# A nanobody against a DUF2958 protein, mutation by mutation

The surface this nanobody covers is built almost entirely from loops, with a single tryptophan contributed by a strand. It belongs to a DUF2958 domain-containing protein from Flavobacteriaceae, and the sequence shown may be just one domain of it.

Target sequence: MKLINDELTKRFKEVGRQNKNPLVIAKFFDPAGSATWYATEYDGETNICFGYVTGLAFDEWGSFSITELEAIKRPFGLTIERDIHFKEIPFNTLMNTNF

Starting nanobody (VHH): QVQLQESGGGLVQAGGSLRLSCAASGNTFSINVMGWYRQAPGKERELVASILSDGRTNYADSVKGRFTISRDNAKNTVYLQMNSLKPEDTAVYYCAAFSSRGLYSPSPFSDDGIYWGQGTQVTVSS

Predicted structure:
Amino acid sequence: MKLINDELTKRFKEVGRQNKNPLVIAKFFDPAGSATWYATEYDGETNICFGYVTGLAFDEWGSFSITELEAIKRPFGLTIERDIHFKEIPFNTLMNTNF
Amino acid sequence: QVQLQESGGGLVQAGGSLRLSCAASGNTFSINVMGWYRQAPGKERELVASILSDGRTNYADSVKGRFTISRDNAKNTVYLQMNSLKPEDTAVYYCAAFSSRGLYSPSPFSDDGIYWGQGTQVTVSS
């Protein structure tokens, strides 16, 4: 599945580099597991996001490659997916409603 | 640990039907997907059908329209209804389940949580 479309690329550019309490613009997830990527920044030239990752060994901020996420193969032929129903939300607000 | 017990295999004439069952027991809380693979002699094991915990299903092209996967949540059991069987469907059918829990899966995207049944033979005679 293509994780970032033209609309998201434009939105990431409009928002740009962020500071405290960043806007989470997109959510990606592993349908076979618990891993979730909350993307706040994206560089279309490198295809790298910055964001918050949950559901792995640690919940942590970091960079992650969209190219690498799109290449991940999960059991039963599953792949990493974008939550198409996700609405952008400030990070601290997201954490208060989900954590 | 998850244990999988298959049943329902056997010998059937072409055009006939079989229903495979797979009962899951043990620590089933974190099973995210269950499904069926098959392996014919001299061939690689291939995915036949899968069902996610949210009910979404997937099928191999070779079985679409003939096979239906379903789940009975009360029994922790997954079924494969196989209709319009062909000799080419002859294989050992394996139930599989993937359980992903962050509590014991420190490696991202590890397949360590795949559980397999022992397999049930399906033979379709012409």

Every structure and outcome here is computed, with no laboratory measurement behind it. Numbering runs sequentially along each chain and follows no antibody scheme.

## Round 1: G35L

G35L, in the binder's CDR1, is expected to weaken the complex. Leucine adds bulk where glycine has no side chain, but neither design docks convincingly, so contacts cannot explain the result. The starting design remains the running best.

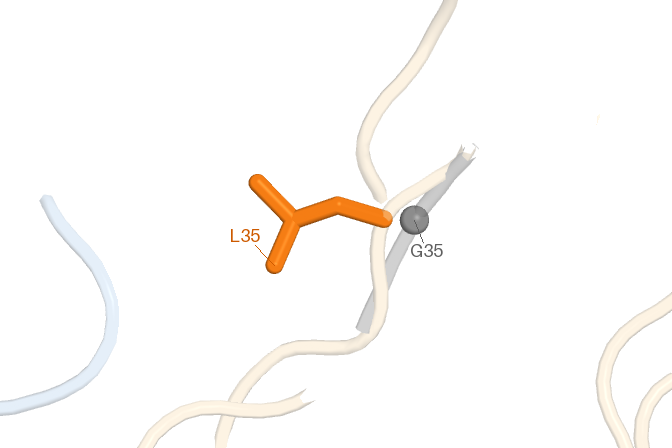
G35L, with the old binder laid onto the new pose; close-ups show old side chains gray, new ones orange and target residues blue, though none is near enough here. Throughout, dashed lines are the polar contacts of just the one model drawn; the description keeps to bonds found in a majority of the models.

## Round 2: V33I, G102S, F109V

Incorporating V33I in CDR1 with G102S and F109V in CDR3 is predicted to reduce affinity. Without a reliable pose, the blame cannot be divided, and all three are dropped.

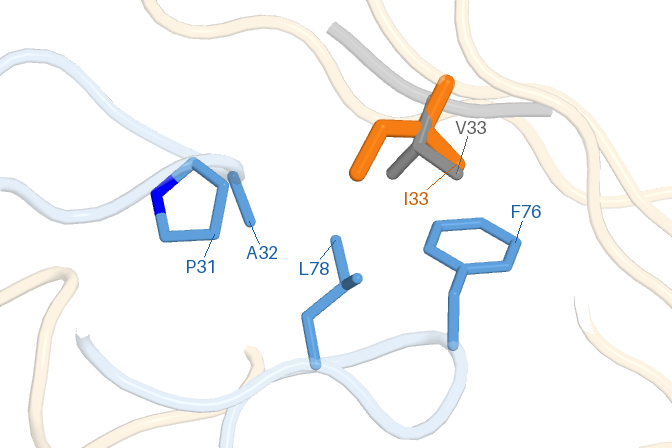
V33I with target P31, A32, F76 and L78.

## Round 3: S50V

S50V pushes predicted binding downward. This CDR2 position trades a hydroxyl for a branched hydrocarbon, but the binder's placement is too uncertain to show why that hurts.

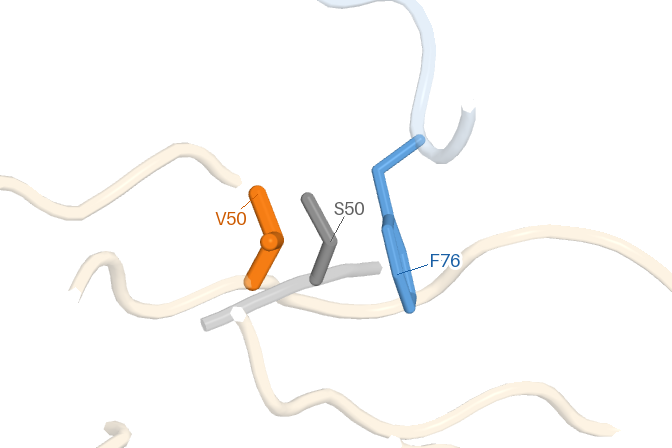
S50V with target F76.

## Round 4: L52F

Should the binder carry L52F, its affinity is expected to fall. The larger, aromatic CDR2 side chain brings no dependable pose to interpret, and leucine stays.

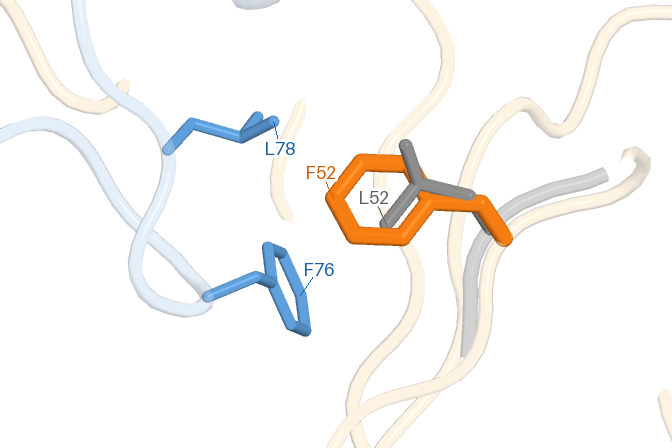
L52F with target F76 and L78, the old binder laid onto the new pose.

## Round 5: V33I, R56H, F109Y

Together, V33I, R56H and F109Y are predicted to weaken binding. Each CDR takes one mutation, and the docking remains unresolved. V33I has now appeared in two losing combinations, but never alone, so its own effect is unknown.

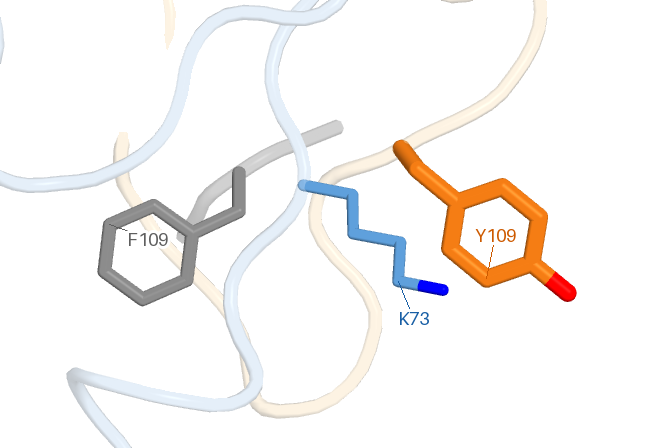
F109Y with target K73, the old binder laid onto the new pose.

## Round 6: S100D

S100D, in CDR3, is expected to strengthen the complex. A credible pose emerges, in which the aspartate rests against target G33 and hydrogen-bonds to the backbone of target S34. A carboxylate is a good acceptor for backbone NH groups, so it may help anchor the binder on this loop. This design becomes the running best.

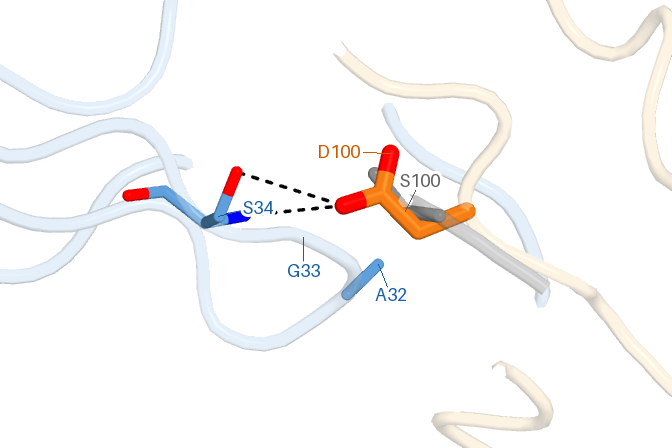
S100D with target A32, G33 and S34.

## Round 7: N32I

Incorporating N32I in CDR1 reduces modelled affinity. The asparagine sits against target A32, whereas isoleucine only grazes target P31. Binder S50 gains a hydrogen bond to the backbone of target F76, but binder F98 leaves target P75, and binder D100 loses both its contacts. The branched side chain seems to unsettle its neighbors, and N32 stays.

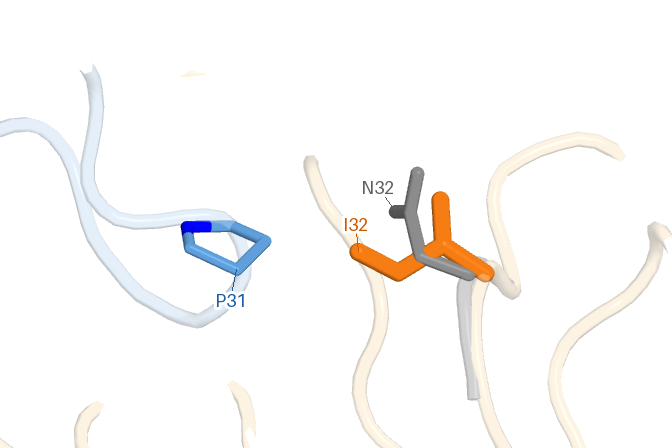
N32I with target P31, the old binder laid onto the new pose.

## Round 8: I114L

I114L, in CDR3, pushes predicted binding upward. Isoleucine merely brushes target P75, while leucine packs against target F76. Moving the branch point one carbon outward probably fits the aromatic ring better. Although binder D100 loses its hydrogen bond to target S34, I114L joins S100D in the running best.

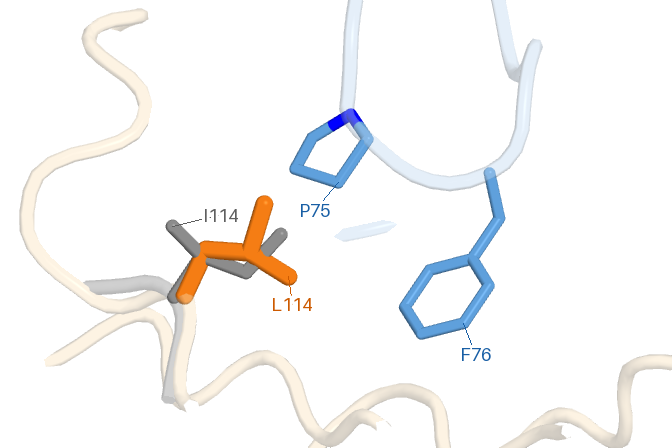
I114L with target P75 and F76.

## Round 9: F98H

Should the binder carry F98H in CDR3, its computed affinity will fall. Phenylalanine lies against target A32, R74, P75 and F76. Histidine keeps all but R74 and adds a hydrogen bond to the A32 backbone.

Elsewhere, binder P108 gains contact with target L56, but binder F109 leaves target A35, and the backbone of binder S110 loses its hydrogen bond to target R74. The larger, nonpolar ring apparently matters more than an added polar bond, and it is retained.

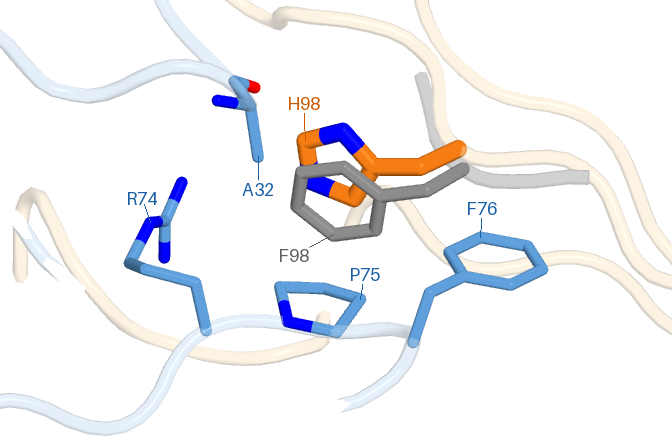
F98H with target A32, R74, P75 and F76.

## Round 10: F109K

F109K is predicted to leave binding about the same. The CDR3 phenylalanine contacts target A35, W37, I72 and R74, and its backbone hydrogen-bonds to R74. Lysine holds no lasting contact, and binder S110 also loses its bond to R74. However, the pose shifts so that binder Y104 meets target D30 and A35, hydrogen-bonding to D30, which may offset the losses. The running best keeps F109.

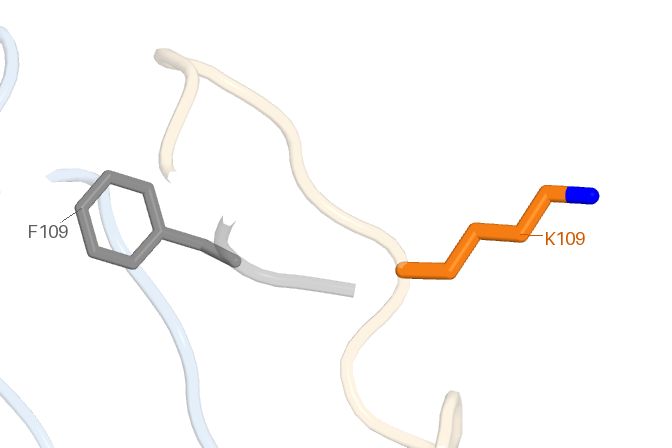
F109K, the old binder laid onto the new pose, with no target residue near enough to draw.

## Round 11: N32L

N32L is expected to weaken the complex. In the running best, binder N32 now both touches target A32 and hydrogen-bonds to its backbone. Leucine preserves the packing but has no amide for the bond, and binder V33 also loses target L78. Both losses plausibly contribute.

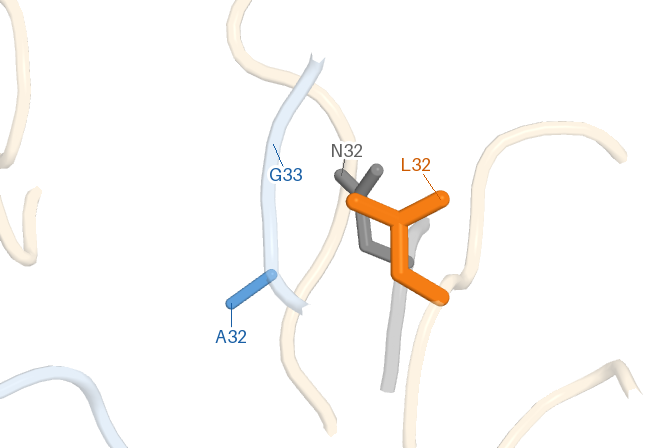
N32L with target A32 and G33.

## Round 12: D100T

Incorporating D100T is predicted to reduce affinity. Threonine keeps the contact with target G33 and removes a negative charge near the similarly charged target D30, while binder N32 gains a hydrogen bond to the G33 backbone. Against these apparent benefits, binder F98 loses target F76. The contacts do not fully explain the decline, and D100 stays.

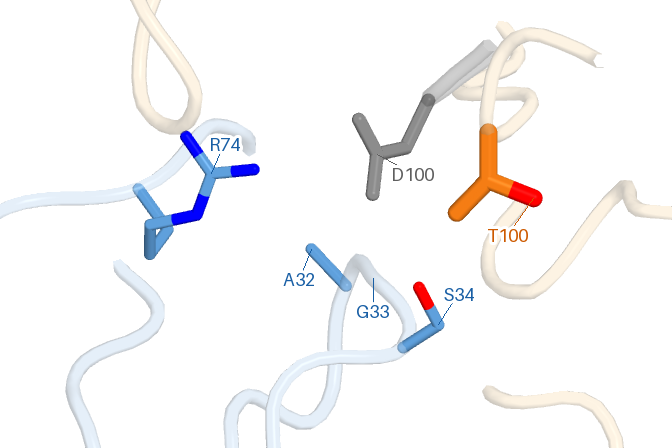
D100T with target A32, G33, S34 and R74.

## Round 13: L114P

L114P pushes predicted binding sharply downward. Leucine rests on target F76, but with proline the binder has no trustworthy pose at all. Proline restricts the backbone and lacks an NH, so it may distort the base of CDR3 as well as shrinking the hydrophobic surface.

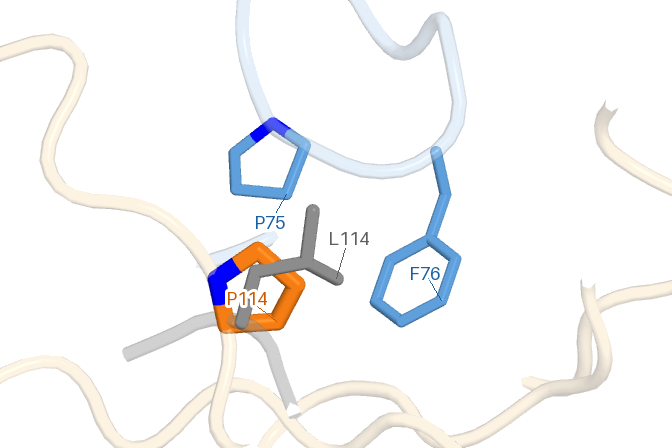
L114P with target P75 and F76.

## Round 14: N32P, F98R, D100A

Should the binder carry N32P, F98R and D100A, its affinity is expected to fall steeply. The original residues together engage target A32, G33 and R74 through F76, and the variant no longer docks reliably. Losing an amide, an aromatic ring and a carboxylate at once probably removes too much support, though no single mutation can be blamed.

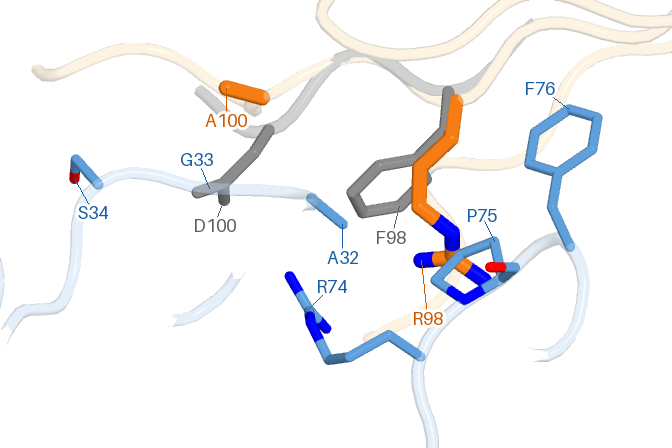
F98R and D100A with target A32 to S34 and R74 to F76, the variant laid onto the earlier design's pose.

## Round 15: N32M

N32M is predicted to weaken binding. Methionine gives up both the packing and the hydrogen bond with target A32, and finds no stable replacement. Isoleucine, leucine and methionine all lose here, suggesting that this target loop prefers a compact polar partner. The running best still carries only S100D and I114L.

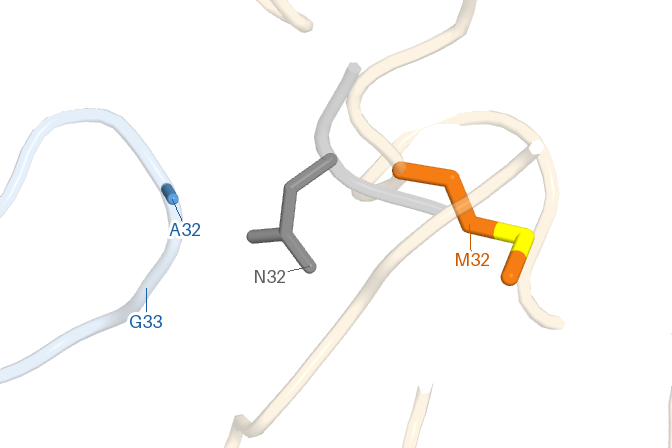
N32M with target A32 and G33.

## Round 16: R101E, Y104S, P108V

R101E, Y104S and P108V, all in CDR3, are expected to strengthen the complex greatly. Binder positions 101 and 104 make no persistent contact before or after. At 108, proline only skims target L56 and R74, whereas valine nestles against target D30, W37, I72 and R74 and forms a backbone hydrogen bond to R74.

Binder N32 and F98 gain contacts with target G33, and binder D100 regains its bond to the target S34 backbone. In exchange, F98 loses target F76, and binder F109 loses target A35 and W37. Valine offers the most visible explanation, but it is never tested alone, so the credit belongs to the set. All three are kept.

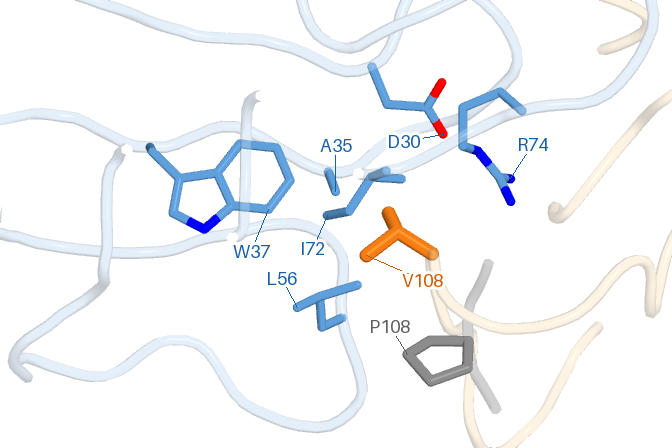
P108V with target D30, A35, W37, L56, I72 and R74.

## The final design

The best design overall carries S100D, R101E, Y104S, P108V and I114L. It is predicted to bind far better than the start, with moderate confidence in the modelled interface.

Final sequence: QVQLQESGGGLVQAGGSLRLSCAASGNTFSINVMGWYRQAPGKERELVASILSDGRTNYADSVKGRFTISRDNAKNTVYLQMNSLKPEDTAVYYCAAFSDEGLSSPSVFSDDGLYWGQGTQVTVSS

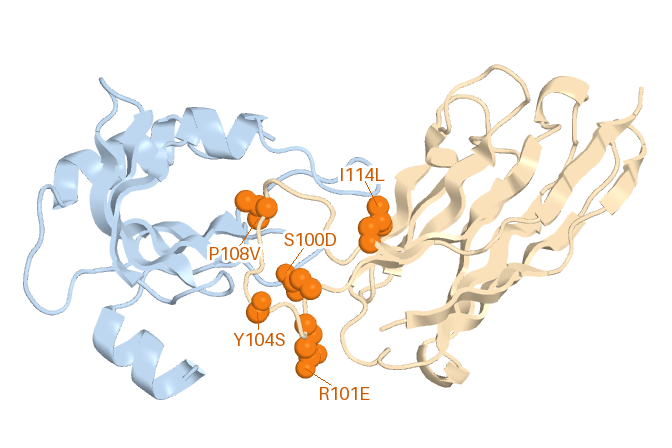
The whole final complex, with the target pale blue, the binder pale orange and side chains that differ from the start as orange spheres.

## What this target wants from a binder

The predictions favor a largely hydrophobic cradle for target F76, formed by binder V33, S50, A96 and L114 with framework Y37 and L47. Y37 also hydrogen-bonds to the F76 backbone. Nearby, binder V33 and L52 cover target L78, and binder R56 forms a salt bridge with target E81.

Along target A32 to S34, they favor short polar side chains that bond to the backbone: asparagine at binder 32 and aspartate at binder 100, despite the nearby target D30. Phenylalanine at binder 98 links this loop to target P75.

Around target W37, I72 and R74, the favored design places a compact hydrophobic valine at binder 108, in the company of E101 and S104. Binder F109 touches target I72, binder P106 covers target L56, and the backbones of binder V108 and S110 hold target R74.

The predictions argue against hydrophobic replacements for binder N32, histidine at 98, threonine at 100 and especially proline at 114. Added bulk at binder 35, 50 or 52 also fares poorly, though it is tested only in designs without a reliable pose.